Side-chain changes in a minibinder against sarcosine oxidase subunit gamma

The target is the gamma subunit of sarcosine oxidase from Pseudomonadota. The site is a face of beta strands bordered by loops and a short stretch of helix, with nonpolar and charged side chains side by side.

Target sequence: MADRVSSLAGHYPRGRHGFDGQAGVILCDMPDLLLQQVSAWPETLAQVGTEAARTAGLAAAPGPGQASTGNAGALLRVEPLKWWLYGTTLADLSPDEGCLLDLSHARTHVRVSGSDAATCLNRHLPVDLRDGTCPVGSVVSTALHHVAVALWRSEHGFELFLPRGFALTCWEVLFETAEQFGVEVV

Starting minibinder of 66 residues: GARARMEEFLEMMRDSFNWEINQILDSGPTSGAAQEYMAELREEHRIEMKAPKEYWARKLAEEAAQ

The two are predicted to dock like this:
């Protein structure tokens, strides 16, 4: 079925690296990604947002740069006319309303958490990730070493969605930096 | 009009795609893995552009009929 993109776990030792005690950074290659891009046309933005929100179990779609988590999945506003549905999918969308694109096999999902996660990520990302400027529910489209990435601050940490073809390269950069804080790979 | 809106919409999509490709090319000599990934990005872009082009073709036709 899927190729070796999800095989990041097979390339990296799990467990604790370079420290005693509590890790400053926790890295997780998250399995079984279900991710769908929902795109609207300029005239259908509100209608498509409502359909995507309902699919995730939300009363309303999040605004720019934000994500909301419902009882069926999460909805991330990644661009002015685009959302990403995480953990669920919209079954159908009329061509007059917009379009759907399955990203589940095009992205690798890495979670970066721990007390030093924001500091670690800021070594590579030009975005202020502190709680005051990047609270839970924030979504940012940015770059990591020339790689276009989407970042979502969830209640579990920083969720990174990395292009499949560069996932291993990005992982190596993150792991090397995270070691400086004490890293646990789970 | 519809044509100006269409052109702005499609250009924005092409600019986004070109930005992703240029990030890879700007990182230096392109490995075999990077070339494979750019091929995947080009295919994703091709697929993503189909529906917008069809939608705007319909909008142009509707405007011309009024």
């Amino acid at each position: 079925m899927a190729d070796r993109v999800s095989s990041l776990a097979g390339h990296y030792p799990r467990g604790r690296h370079g420290f005693d005690g509590q890790a400053g950074v926790i890295l997780c290659d998250m399995p079984d990604l279900l991710l769908q891009q929902v795109s609207a046309w300029p005239e259908t933005l509100a209608q498509v947002g409502t359909e995507a929100a309902r699919t995730a179990g939300l009363a309303a779609a999040p605004g720019p740069g934000q994500a909301s988590t419902g009882n069926a999945g999460a909805l991330l506003r990644v661009e002015p006319l685009k959302w990403w549905l995480y953990g669920t999918t919209l079954a159908d969308l009329s061509p007059d309303e917009g379009c759907l694109l399955d990203l589940s096999h095009a992205r690798t999902h890495v979670r970066v958490s721990g007390s030093d996660a924001a500091t670690c990520l800021n070594r590579h990302l030009p975005v202020d990730l502190r709680d005051g400027t990047c609270p839970v529910g924030s979504v940012v489209s940015t770059a990591l070493h020339h790689v276009a990435v989407a970042l979502w601050r969830s209640e579990h940490g920083f969720e990174l969605f990395l292009p499949r073809g560069f996932a291993l390269t990005c992982w190596e950069v993150l792991f090397e930096t995270a070691e400086q804080f004490g890293v646990e790979v789970v | 009009g519809a044509r100006a809106r269409m052109e702005e919409f499609l250009e924005m999509m092409r600019d986004s795609f070109n930005w992703e490709i240029n990030q890879i090319l700007d990182s230096g000599p392109t490995s075999g893995a990077a070339q494979e990934y750019m091929a995947e990005l080009r295919e994703e872009h091709r697929i993503e552009m189909k529906a917008p082009k069809e939608y705007w073709a319909r909008k142009l036709a509707e405007e011309a009929a009024q």

Every structure and outcome here is computed from models of the complex, not measured. Each variant is made from and compared with the working design, the best one so far, and all changes are in the binder.

1. Q: Does p.Tyr55Phe compromise predicted binding relative to the starting design? A: Yes, severely, and the change is dropped. Tyr55, in binder helix 2, rests against target Trp41 and hydrogen-bonds to target Glu43. Phenylalanine keeps the ring without the hydroxyl, which suggests that the hydroxyl matters, although the variant cannot be placed reliably enough to read its contacts.

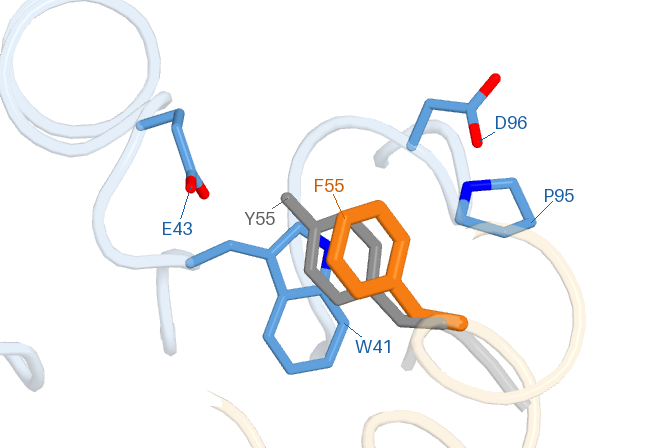
p.Tyr55Phe overlaid on the earlier pose, with the old side chain gray, the new one orange, and target Trp41, Glu43, Pro95 and Asp96 blue. In every panel, a dashed line is a polar contact in that particular model; the text goes by what most predictions agree on, which may be fewer bonds.

2. Q: Is the p.Phe9His variant predicted to bind less well than the working design? A: No, far better, and it becomes the working design. In binder helix 1, either ring lies against target Trp41, Pro42 and Leu81. A smaller, more polar ring may suit these loops, but the unchanged contacts do not explain the gain.

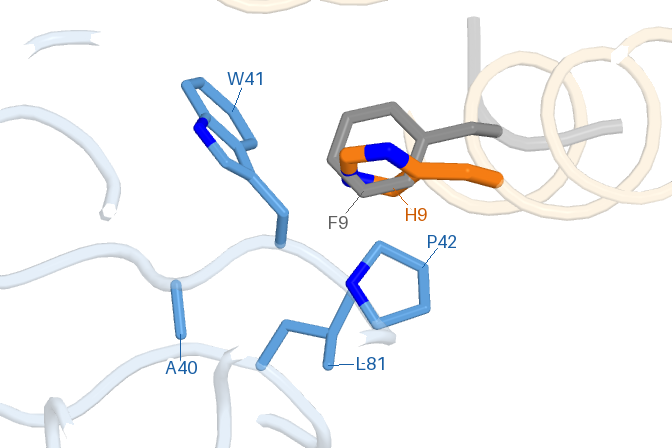
p.Phe9His with target Ala40, Trp41, Pro42 and Leu81.

3. Q: After p.Ser27His and p.Arg58Leu, is the binder expected to bind more or less avidly? A: Less avidly, it seems, so neither stays. Binder position 27 touches target His146 with either side chain. In helix 2, leucine gives up Arg58's salt bridge to target Asp96 and hydrogen bond to the target Pro95 backbone. That is a plausible cause, though the changes are not tested separately.

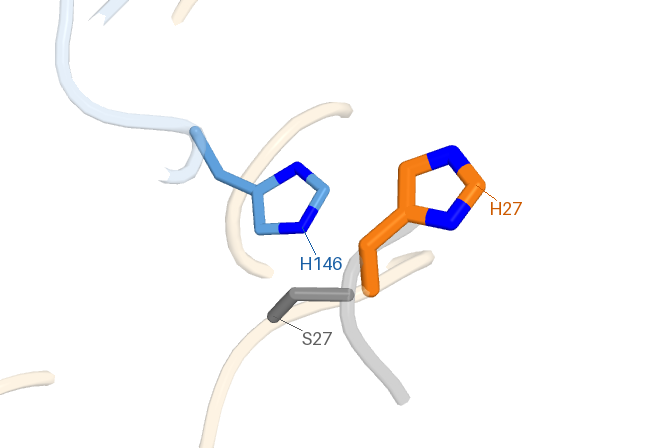
p.Ser27His with target His146.

4. Q: What does p.Trp56Met do to computed affinity? A: It decreases, and Trp56 stays. This helix 2 tryptophan leans on target Pro42, while methionine finds no lasting partner. Binder Arg5 and Met6 gain contacts, but His9, Trp19 and Gln23 lose theirs with target Trp41, Ala148 and His146, respectively. The broad ring may help seat the whole binder.

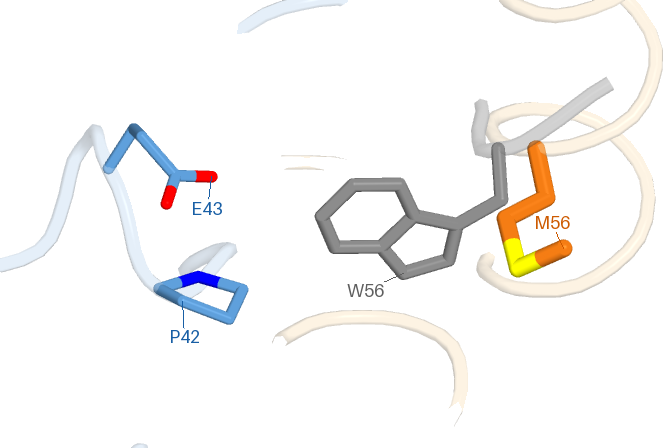
p.Trp56Met with target Pro42 and Glu43.

5. Q: Does the variant with p.Met12Phe and p.Trp19Val retain less predicted affinity? A: Yes, it retains less and is set aside. In binder helix 1, Met12 nestles against target Pro80 and Leu81, whereas phenylalanine only grazes Glu79 and Pro80. Valine loses Trp19's contact with target Ala148. Poorer packing at either position could outweigh the contacts gained in helix 2.

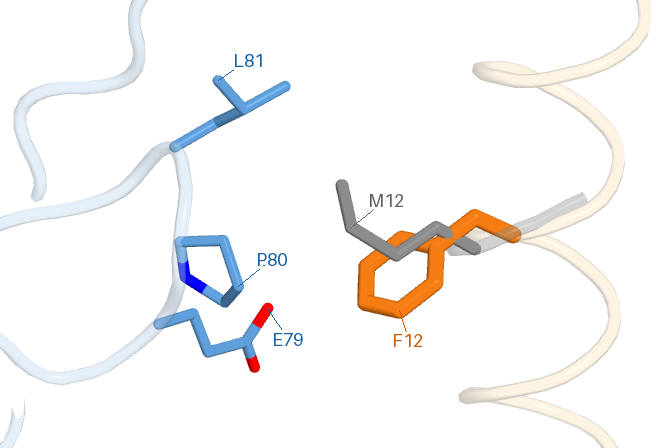
p.Met12Phe with target Glu79, Pro80 and Leu81.

6. Q: Do p.Ser16Asn and p.Pro52Trp compromise modelled binding? A: Yes, and both are discarded. Asparagine loses binder Ser16's faint contact with target Glu79. Binder Pro52 meets target Trp41, and tryptophan also reaches Pro42 and Leu81. However, the binder shifts, its His9 leaves target Trp41 and Leu81, and its Arg5 parts from target Glu43. The bulky ring may be crowding helix 1.

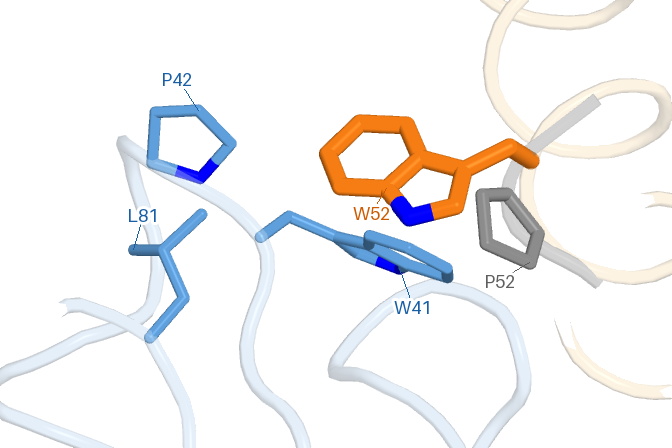
p.Pro52Trp with target Trp41, Pro42 and Leu81.

7. Q: Is the p.Glu20Lys variant expected to bind less well? A: No, it binds better in the model, and the change is carried forward. Both side chains reach from helix 1 to target Ala148, so the contacts offer no direct explanation. Target Glu79 is nearby, and a positive charge may suit that neighbour better than a negative one.

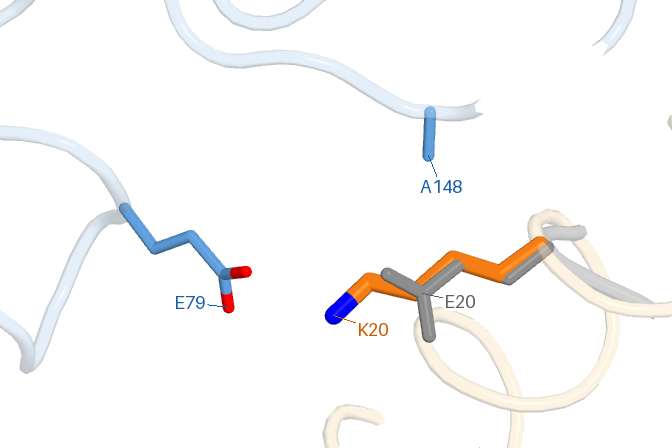
p.Glu20Lys with target Glu79 and Ala148.

8. Q: After p.Gln23Leu and p.Pro29Asp, is predicted binding more or less avid? A: More avid, it seems, and both join the working design. Binder position 23 loses a backbone hydrogen bond to target His146, but leucine still lies against that residue and adds nonpolar contact with Ala148. In the binder's loop, where Pro29 has no steady partner, aspartate touches and hydrogen-bonds to target His146. Either change, or both, could be responsible.

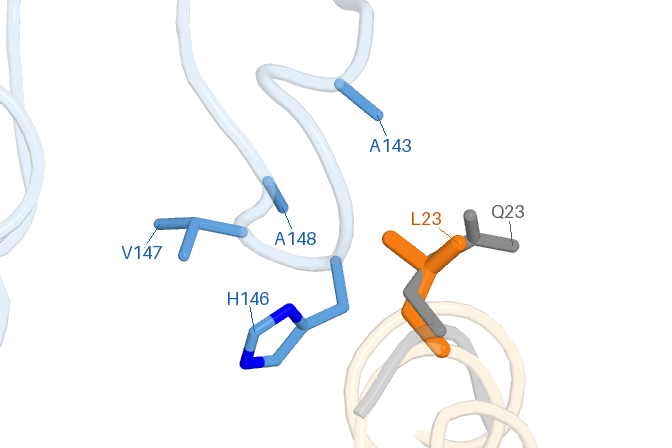
p.Gln23Leu with target Ala143, His146, Val147 and Ala148.

9. Q: How do p.His9Ile and p.Tyr55Ile affect computed affinity? A: It falls sharply, and neither is kept. Binder Ile9 holds target Pro42 but loses Trp41 and Leu81. Binder Ile55 holds target Trp41 but loses Asp96 and Glu43, including the hydrogen bond. Branched side chains seem poor substitutes for these polar rings, which agrees with variant 1, though each change's share is unknown.

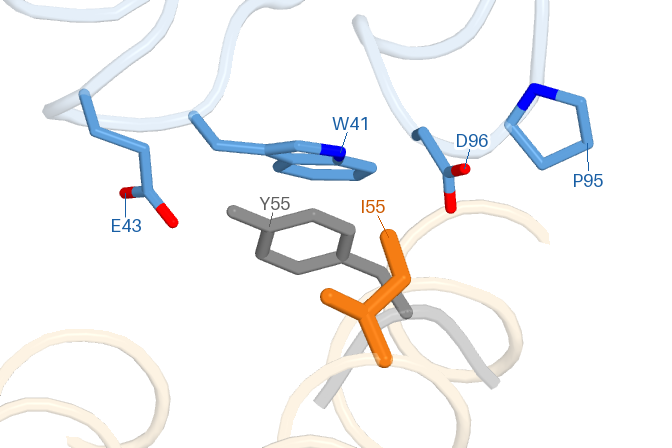
p.Tyr55Ile with target Trp41, Glu43, Pro95 and Asp96.

10. Q: Does the variant with p.Gly32Glu and p.Gln35Glu retain less modelled affinity? A: No, about the same, and the working design stands. Neither helix 2 position engages the target before or after, so the added charges probably face solvent. A hydrogen bond appears between binder Ser16 and target Glu79 without evident benefit.

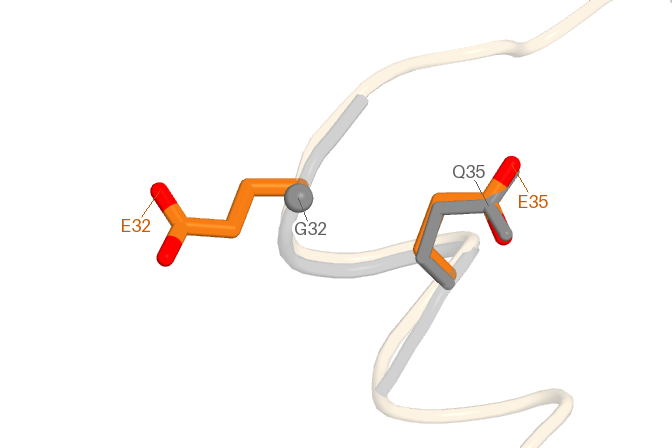
p.Gly32Glu and p.Gln35Glu, with no target residue near enough to draw.

11. Q: Do p.Glu11Gln and p.Arg46Gln compromise predicted binding? A: No, the variant roughly matches the working design and is not adopted. Each helix loses a charge at a position that has no stable target contact in either form, which probably explains the indifference.

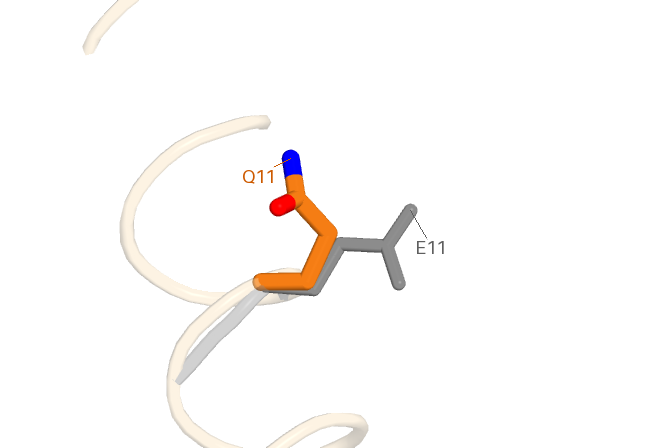
p.Glu11Gln, with no target residue within drawing range.

12. Q: Is the p.Glu40Arg variant computed to bind less well? A: No, about as well, and Glu40 remains. This helix 2 glutamate merely brushes target Gly165, and arginine settles on no partner. With so little contact, even reversing the charge appears to be tolerated.

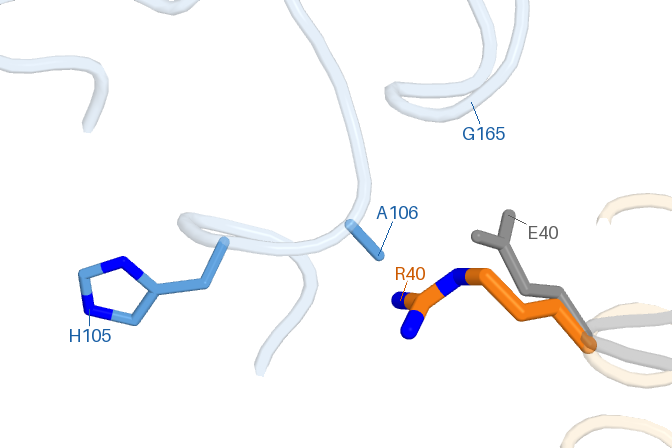
p.Glu40Arg with target His105, Ala106 and Gly165.

13. Q: After p.Ala33Met, is the binder expected to bind more or less avidly? A: Apparently neither, so alanine stays. Both side chains, early in helix 2, sit against target Phe166. Methionine's extra length reaches no new partner, suggesting that a methyl group is enough here.

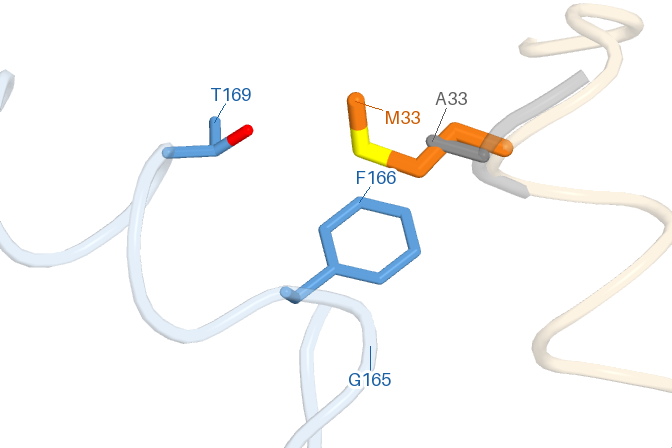
p.Ala33Met with target Gly165, Phe166 and Thr169.

14. Q: What is the effect of p.Tyr37Phe and p.Pro52Ala on predicted affinity? A: It increases, and both are carried forward. Binder Phe37 keeps tyrosine's contacts with target Pro163 and Phe166 and adds Ala148, a nonpolar patch that may prefer a ring without a hydroxyl. Binder Ala52 touches target Trp41 as proline does, and alanine generally suits a helix better. Elsewhere, binder Ser16 and Lys20 gain polar bonds to target Glu79, although Lys20 nears the like charge of target Lys82. Binder His9 loses target Leu81, and binder Trp19 loses target Ala148. Neither change can be credited alone.

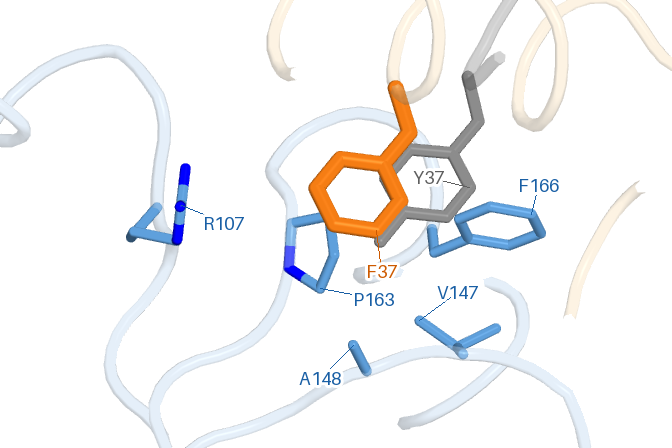
p.Tyr37Phe with target Arg107, Val147, Ala148, Pro163 and Phe166.

15. Q: Does the p.Arg5Glu variant retain less computed affinity? A: No, it retains about the same, and Arg5 stays. Early in binder helix 1, a salt bridge to target Glu43 gives way to two neighbouring negative charges. The contacts would suggest a penalty, so they do not explain the result; perhaps water screens this pair.

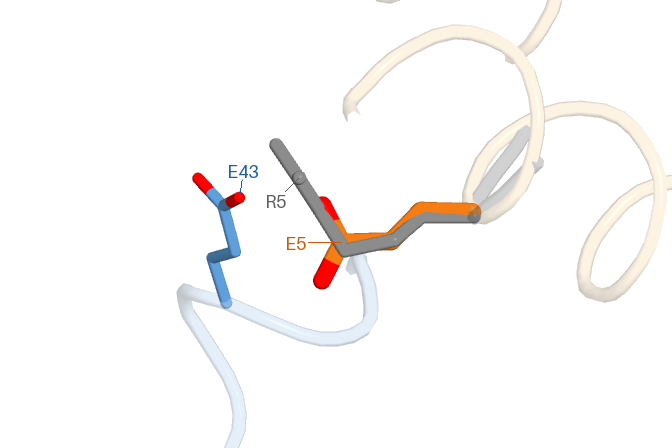
p.Arg5Glu with target Glu43.

The best design overall carries p.Phe9His, p.Glu20Lys, p.Gln23Leu, p.Pro29Asp, p.Tyr37Phe and p.Pro52Ala. Its interface is modelled with confidence, and it is predicted to bind far better than the start.

Final sequence: GARARMEEHLEMMRDSFNWKINLILDSGDTSGAAQEFMAELREEHRIEMKAAKEYWARKLAEEAAQ

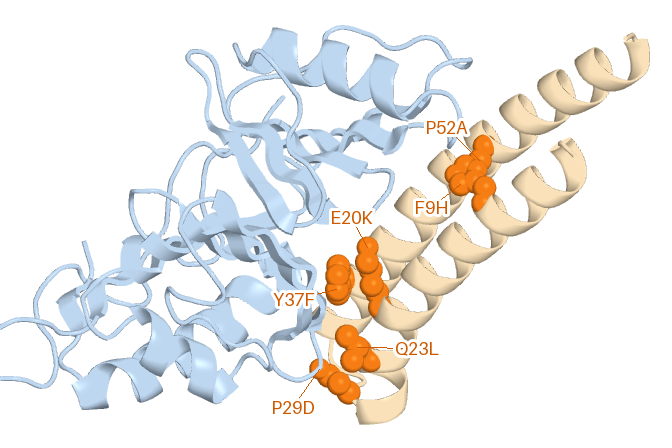
The final complex, with the target pale blue, the binder pale orange, and side chains that differ from the start as orange spheres.

What does this target want from a binder? Around target Trp41, Pro42 and Glu43, the predictions favor rings: histidine over phenylalanine at binder position 9, tyrosine with its hydroxyl at 55, and tryptophan at 56. They also prefer lysine to glutamate at 20, near target Glu79.

Paired changes give less certain support to binder Leu23 and Asp29 at target His146, Phe37 on the nonpolar patch at target Phe166, a small Ala52, and the retention of Met12, Trp19 and Arg58. Binder Glu44 and Glu48 form salt bridges with target Arg107 and Lys82, but remain untested.

The substitutions tried at binder positions 5, 11, 32, 33, 35, 40 and 46 make little predicted difference. The models disfavor removing the hydroxyl at 55 or the ring at 56 and, more tentatively, adding bulk at 52 or losing the positive charge at 58.